# Side-chain swaps in a nanobody against an Oleiphilus nucleotidyltransferase family protein

The target was a nucleotidyltransferase family protein from unclassified Oleiphilus, possibly a single domain of it.

Target sequence: MPVRPTFKGQPFGLSPDYVQVIAGIVYAVPSVEKAVIFGSRVKGNFHKGSDVDIALYGDLDYSTVSHIQYQLNEETKIPLFFDVVAYSLLENDALKEHIDRVGQLVPGQNS

Starting nanobody, numbered sequentially along the chain: DVQLQASGGGSVQAGGSLRLSCVASQNISRFDLLGWYRQVPGSQRERVALIFGDGTDYAGSVEGRFTISRDNAKNSIYLQMNNLKPEDSAVYYCRALYEGSYWGQGTQVTVSS

Predicted starting complex, target first:
Amino acid sequence: MPVRPTFKGQPFGLSPDYVQVIAGIVYAVPSVEKAVIFGSRVKGNFHKGSDVDIALYGDLDYSTVSHIQYQLNEETKIPLFFDVVAYSLLENDALKEHIDRVGQLVPGQNS
Amino acid sequence: DVQLQASGGGSVQAGGSLRLSCVASQNISRFDLLGWYRQVPGSQRERVALIFGDGTDYAGSVEGRFTISRDNAKNSIYLQMNNLKPEDSAVYYCRALYEGSYWGQGTQVTVSS
């Protein structure tokens, strides 16, 4: 089972409502095969205001990724900064390997 | 606690160049991810370039024109911006990701046609 760091008993330090909103936005896009959180929120020493770094798997273009990020940053009530990358558009092998190793699944709404 | 100080912004004509600098209060070799982001008023902050390990990534709109680099001896991150366009005008922020995420205060870049 994947191990997720918590803050006050919440996965990623995020309320279930926030996780549901995130999932609703990223999985509404058919080309997103899965989404993972990486960065500080999966490292166990983060704080309430820490940014949310999300990697999207699937056949995505830059405009789609930018729109997902816009929705997360501007069209929710979540007061955090979201940085969204598309795994398939990364050329940085070290970052891709890091995401594969540490990324924690954003649960799908249909599960 | 990490402090980042961004500088090097200014006004240039289209086609010109600028070099942004960001000095960290701690040894930058400890950070997982180093990056430059930009924001136009009324829009979201968007990633321009990042370093992770020995690799880099760029936004499609700046690829081939911008180069991110670092100098560990000077605790500095740089963004060399060539062939600047008016759409590159923004406040540019450096970012360092370690156990937390840290941001510089921003430096304004203005490109006139």
């Amino acid at each position: 089972m994947p191990v997720r760091p918590t803050f006050k008993g919440q996965p990623f330090g995020l309320s279930p409502d926030y996780v549901q909103v995130i999932a609703g936005i990223v999985y509404a896009v058919p080309s997103v095969e899965k989404a993972v959180i990486f960065g500080s929120r999966v490292k166990g020493n983060f704080h309430k205001g820490s940014d949310v770094d999300i990697a999207l798997y699937g056949d995505l273009d830059y405009s789609t990724v930018s729109h997902i990020q816009y929705q997360l940053n501007e069209e929710t009530k979540i007061p955090l900064f979201f940085d969204v990358v598309a795994y398939s558009l990364l050329e940085n092998d070290a970052l891709k390997e890091h995401i594969d190793r540490v990324g924690q699944l954003v649960p799908g709404q249909n599960s | 606690d990490v402090q980042l100080q961004a500088s090097g912004g200014g006004s240039v004509q289209a086609g010109g160049s600028l070099r942004l600098s960001c000095v960290a209060s701690q040894n930058i070799s400890r950070f997982d991810l180093l990056g430059w982001y930009r924001q136009v008023p009324g829009s979201q902050r968007e990633r321009v370039a990042l370093i992770f390990g020995d690799g880099t990534d760029y936004a499609g709109s700046v690829e081939g024109r911008f180069t991110i680099s670092r100098d560990n001896a000077k605790n500095s991150i740089y963004l060399q911006m060539n062939n600047l366009k008016p759409e590159d005008s923004a406040v540019y922020y450096c970012r360092a990701l370690y156990e937390g995420s840290y941001w510089g205060q921003g430096t304004q870049v203005t490109v006139s046609s």

All structures and binding outcomes described here were computed, and none was measured.

## E to D at position 99

Shortening this CDR3 acid left predicted binding about the same. D99 lay against target N45 as E99 had, although binder Y98 lost its backbone hydrogen bond to target K43. The starting design remained the incumbent.

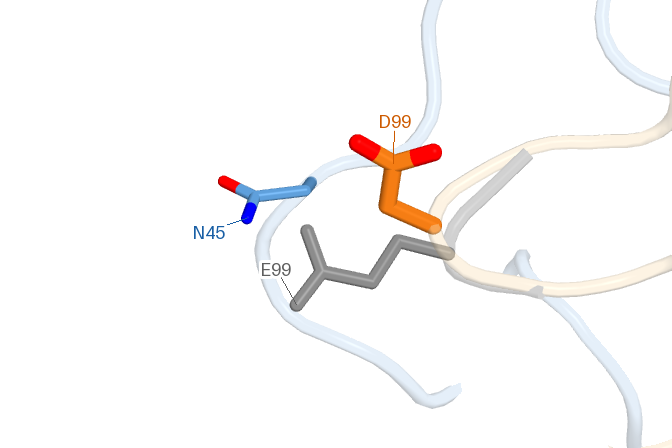
E to D at position 99 beside target N45, with the old side chain gray, the new one orange and target residues blue. Dashes in these pictures mark polar contacts in a single prediction; a bond that most other predictions lack is treated as absent in the text.

## Y to H at position 98

Histidine at the neighbouring CDR3 position also made little difference to predicted binding. Y98 had bonded to target K43 through its backbone, whereas H98 only grazed it. That hydrogen bond appeared dispensable, and the swap was not kept.

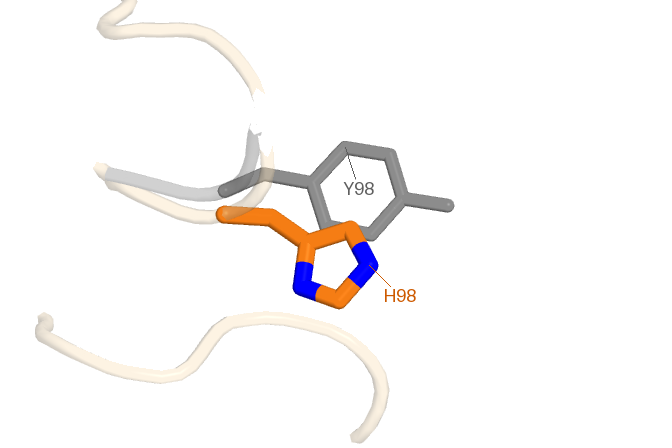
Y to H at position 98, with no target residue near enough to be drawn.

## G to V at position 55 and D to G at position 57

With these CDR2 swaps, predicted binding was much weaker, and the mutant could not be placed reliably. Binder G55 had made a backbone hydrogen bond to target N92, while D57 had rested against target L90 and N92 and bonded to the backbone of E91 and N92. Removing the carboxylate or restricting the flexible glycine could each have undone this arrangement.

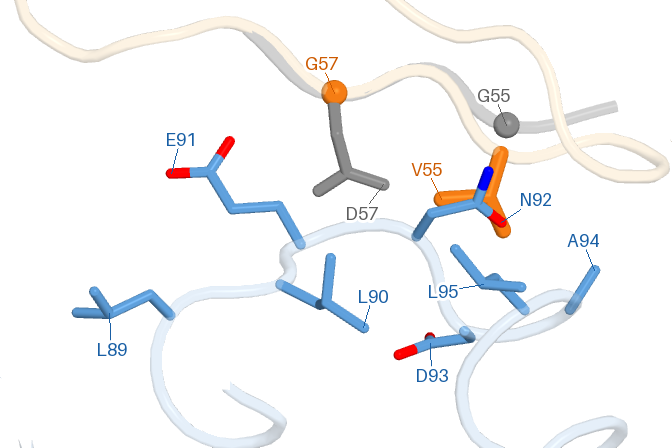
G to V at position 55 and D to G at position 57, overlaid on the earlier pose near target L90, E91 and N92.

## F to L at position 52 and G to R at position 55

This CDR2 pair gave far weaker predicted binding and no dependable pose. Binder F52 had lain against A94, L95 and H98 of a target helix and, like G55, bonded to target N92 through its backbone. Arginine may have been hard to fit in glycine's place, but its effect could not be separated from leucine's.

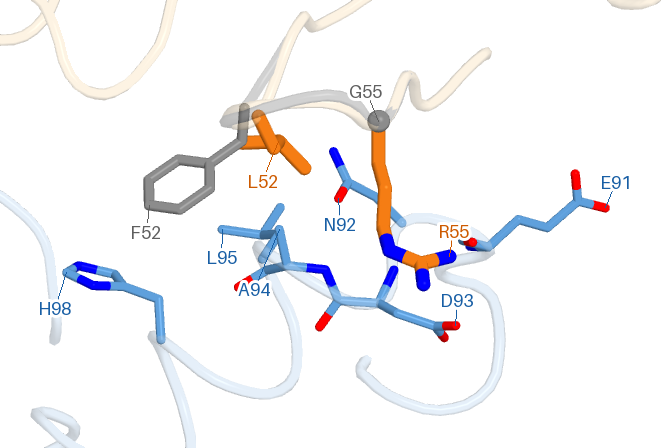
F to L at position 52 and G to R at position 55, overlaid on the earlier pose near target N92, A94, L95 and H98.

## L to F at position 97 and Y to L at position 98

Predicted binding became much weaker after these CDR3 swaps, again with an uncertain pose. Binder L97 had sat against target G39 and S40, where a ring might fit poorly. The earlier tolerance of histidine at 98 pointed tentatively to position 97.

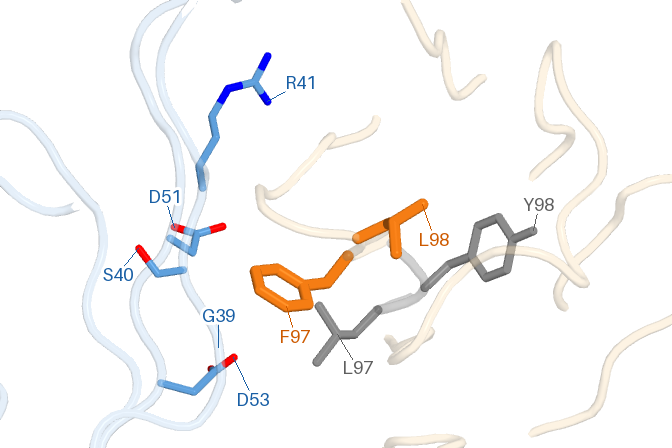
L to F at position 97 and Y to L at position 98 near target G39, S40, D51 and D53.

## T to A at position 56

Alanine at this CDR2 site strengthened predicted binding, and the mutant became the incumbent. Both side chains merely brushed target N92, and binder L50 lost its contact with target L95, so the contacts did not explain the gain.

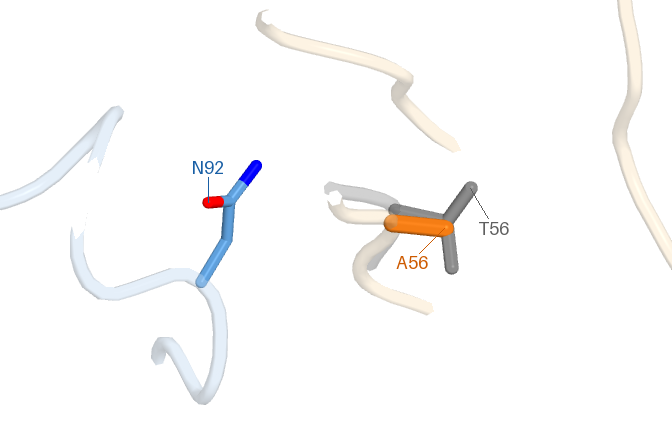
T to A at position 56 beside target N92.

## E to D at position 99 and G to D at position 100

Together, these CDR3 aspartates made predicted binding stronger, and both were carried forward. Binder G100 had only skimmed target S40 and N45, but D100 formed hydrogen bonds with target H47 and S50, whose polar side chains suit a carboxylate. D99 stayed against target N45, and binder L50 regained target L95. Since the swap at 99 had been neutral alone, D100 was the likelier source of the gain.

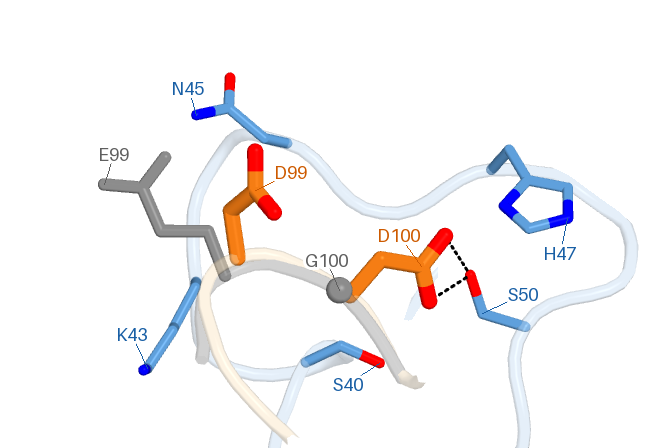
E to D at position 99 and G to D at position 100 near target S40, N45, H47 and S50.

## D to H at position 57

This single CDR2 swap left predicted binding far weaker than the incumbent's. H57 still touched target L90 but lost the contact with N92 and the hydrogen bonds to the E91 and N92 backbone. The pose shifted, and binder Q44 lost its hydrogen bond to target Q69. A compact carboxylate, well suited to accepting bonds from backbone amides, seemed to anchor this loop.

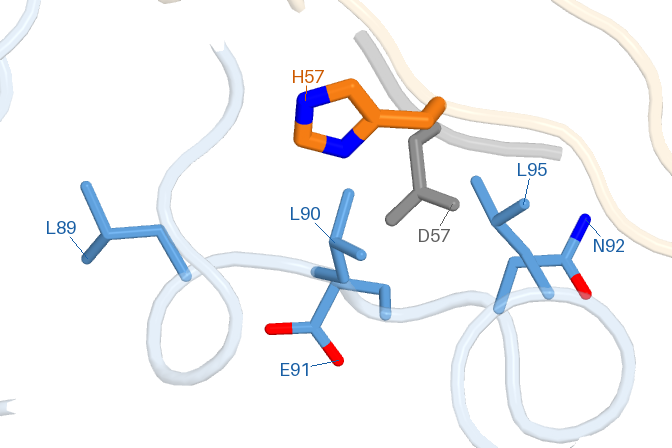
D to H at position 57 near target L90, E91 and N92.

## F to Y at position 52 and G to L at position 55

Much weaker predicted binding followed these CDR2 swaps. Y52 kept the phenylalanine's contacts and added a hydrogen bond to target H98, while L55 retained its backbone bond to target N92 and also leaned against it. These contacts did not account for the loss, though strain from replacing glycine was one possibility.

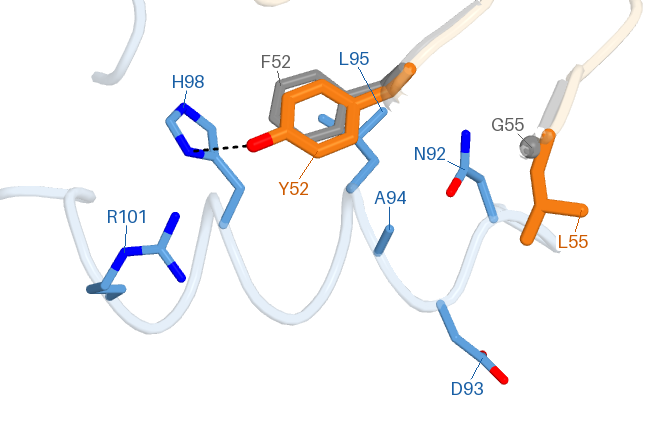
F to Y at position 52 and G to L at position 55 near target N92, A94, L95 and H98.

## F to Q at position 52 and D to E at position 99

This mutant, altered in CDR2 and CDR3, was predicted to bind much more weakly. Q52 bonded to the backbone of target L95 but no longer covered A94, and E99 gained a hydrogen bond to target N45. Binder L50 and Y98 lost their links to target L95 and K43, respectively. The two acids had been interchangeable at 99, so suspicion fell on placing a long polar side chain against a largely nonpolar patch.

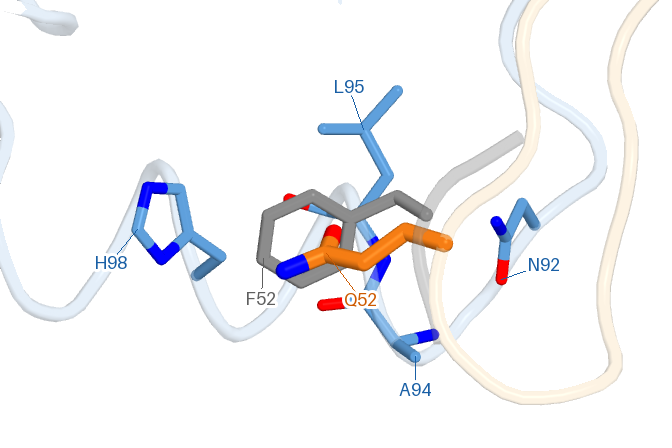
F to Q at position 52 near target N92, A94, L95 and H98.

## D to Q at position 32

Predicted binding hardly moved with glutamine at this CDR1 position, and the incumbent stood. Binder D32 had formed a salt bridge with target K43, whereas Q32 only brushed target K43 and H98. The charge pair apparently contributed little.

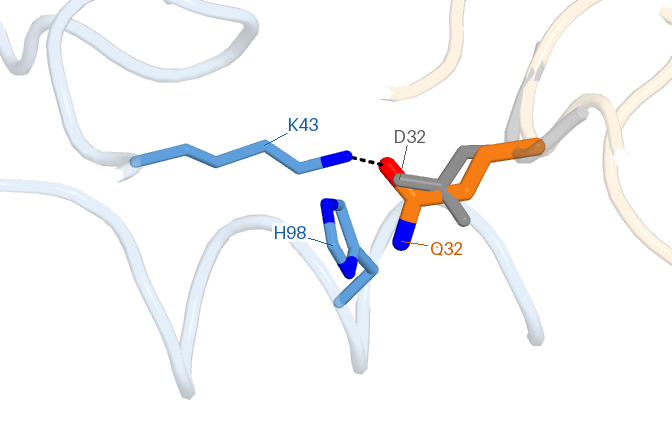
D to Q at position 32 near target K43 and H98.

## L to F at position 33 and F to T at position 52

These swaps in CDR1 and CDR2 yielded stronger predicted binding and a new incumbent. Binder L33 had made no consistent contact, but F33 reached target F38, pairing aromatic rings. The smaller T52 gave up target H98 while keeping A94, L95 and the backbone bond to N92. Binder D32 now touched target H98 and binder R47 settled against target D83, although binder Q44 and L50 lost target Q69 and L95, respectively. Neither swap was tested alone, so the credit belonged to the pair.

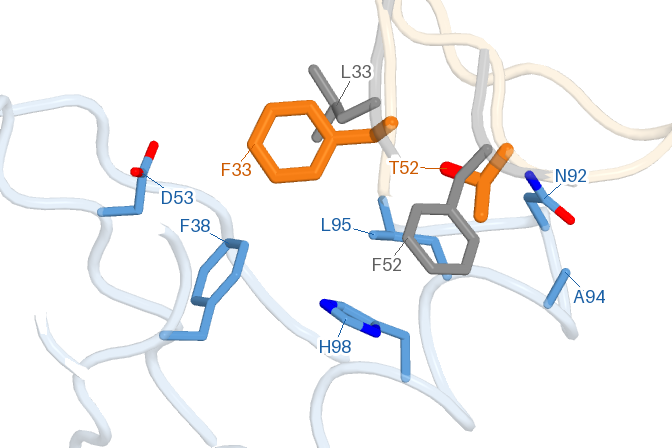
L to F at position 33 and F to T at position 52 near target F38, A94, L95 and H98.

## L to F at position 97 and D to N at position 100

Predicted binding was much weaker with this CDR3 pair. In the incumbent, D100 bonded to target S40, H47 and S50 and lay against F46, but the neutral N100 made only glancing contacts. F97 kept target G39 and S40 and extended to K43. Losing the charged hydrogen-bond acceptor was a plausible cause, though F97 had now appeared in two much weaker mutants.

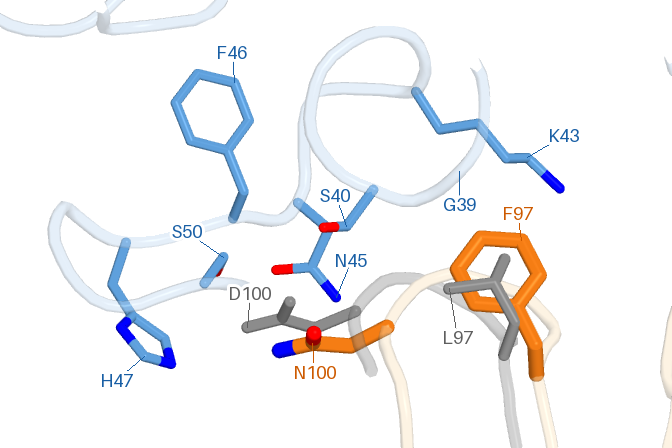
L to F at position 97 and D to N at position 100 near target G39, S40, H47 and S50.

## D to E at position 32 and F to Y at position 33

Enlarging both CDR1 residues greatly weakened predicted binding. E32 kept the salt bridge to target K43 and added a hydrogen bond to target H98, while Y33 stayed on target F38 and bonded to D53. However, binder Y98 and D100 lost their bonds to target K43 and S40, respectively, suggesting that the extra bulk disturbed CDR3.

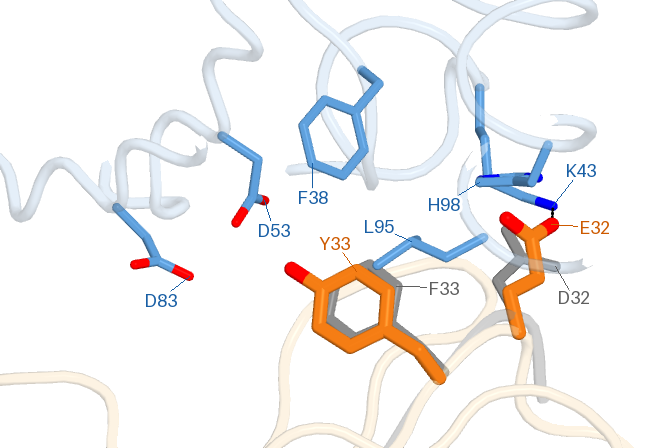
D to E at position 32 and F to Y at position 33 near target F38, K43, D53 and H98.

## D to N at position 32 and L to F at position 50

These CDR1 and CDR2 swaps produced far weaker predicted binding, with no trustworthy pose. Asparagine removed the charge that had paired with target K43, but glutamine had done so harmlessly in an earlier design. Crowding by F50, where leucine had only grazed target L95, was therefore a possible cause.

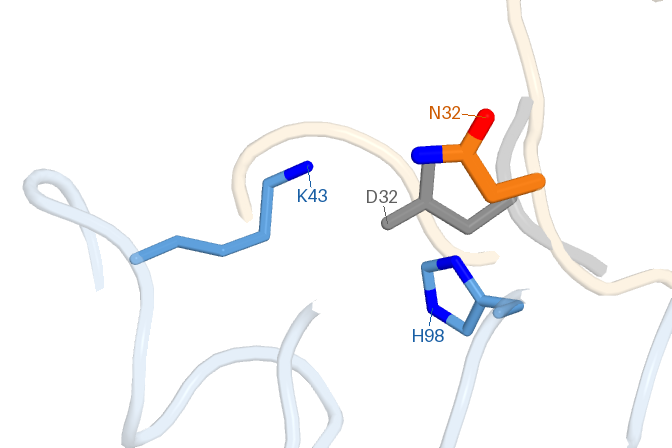
D to N at position 32, overlaid on the earlier pose near target K43 and H98.

## D to W at position 32 and D to T at position 99

Here too, with swaps in CDR1 and CDR3, predicted binding was much weaker. W32 traded the salt bridge for contact with target F38, K43 and H98, while binder F33 and L97 lost target F38 and G39, respectively. T99 still touched target N45 but lacked the hydrogen bond that D99 made in the incumbent. Tryptophan may have displaced its neighbours, though its effect was not isolated.

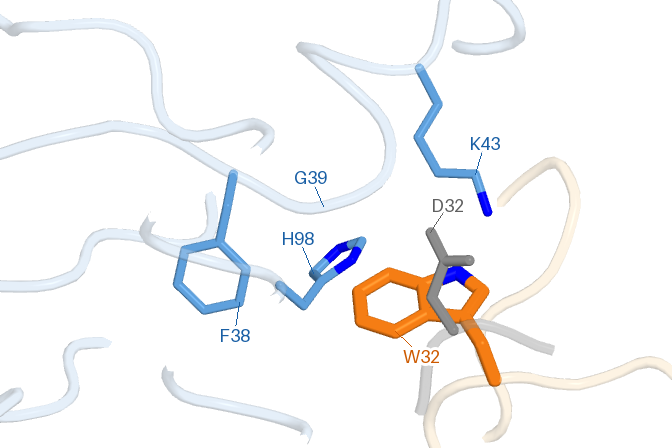
D to W at position 32 near target F38, G39, K43 and H98.

## T to M at position 52 and D to Y at position 57

Larger side chains at these CDR2 sites made predicted binding far weaker and left the pose unresolved. Tyrosine removed the carboxylate that had held the backbone of target E91 and N92, consistent with the other replacements of binder D57. Methionine's effect beside target A94 and L95 remained unknown.

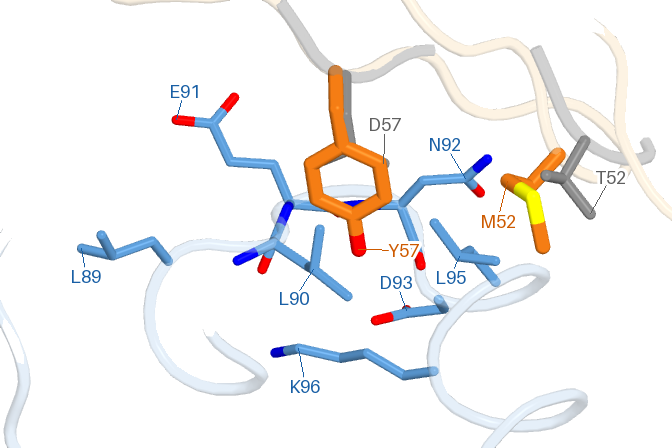
T to M at position 52 and D to Y at position 57, overlaid on the earlier pose near target L90, E91, N92 and L95.

## The resulting design and the target's preferences

The best design carried L to F at position 33, F to T at 52, T to A at 56, E to D at 99 and G to D at 100. Its predicted binding was much stronger than that of the start, and its interface was modelled with confidence.

Final sequence: DVQLQASGGGSVQAGGSLRLSCVASQNISRFDFLGWYRQVPGSQRERVALITGDGADYAGSVEGRFTISRDNAKNSIYLQMNNLKPEDSAVYYCRALYDDSYWGQGTQVTVSS

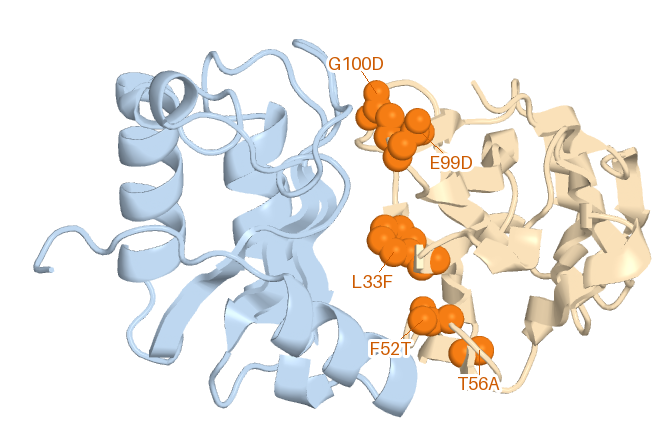
The final complex, with the target pale blue, the binder pale orange and the side chains that differ from the start as orange spheres.

Much of the modelled interface rested on binder residues that were never varied. R95 formed salt bridges with target D51, D53 and D83, and R47 with D83. Y37, R45 and W103 lay against target F81, while S101 and W103 bonded to target D51 and Q44 to target N73.

Around this basic and aromatic core, the predictions favored short acids on the binder: D57 for the backbone of target E91 and N92, and D100 for target S40, H47 and S50. They also favored F33 against target F38 together with T52 against target A94 and L95, plus alanine at 56. Either acid served at 99, and glutamine at 32 and histidine at 98 were tolerated.

The predictions argued most directly against replacing binder D57. On the evidence of paired swaps only, they also favored keeping G55, L50 and L97 and avoiding bulk at 32. Added hydrogen bonds alone were a poor guide, since several mutants gained them and were still predicted to bind much more weakly.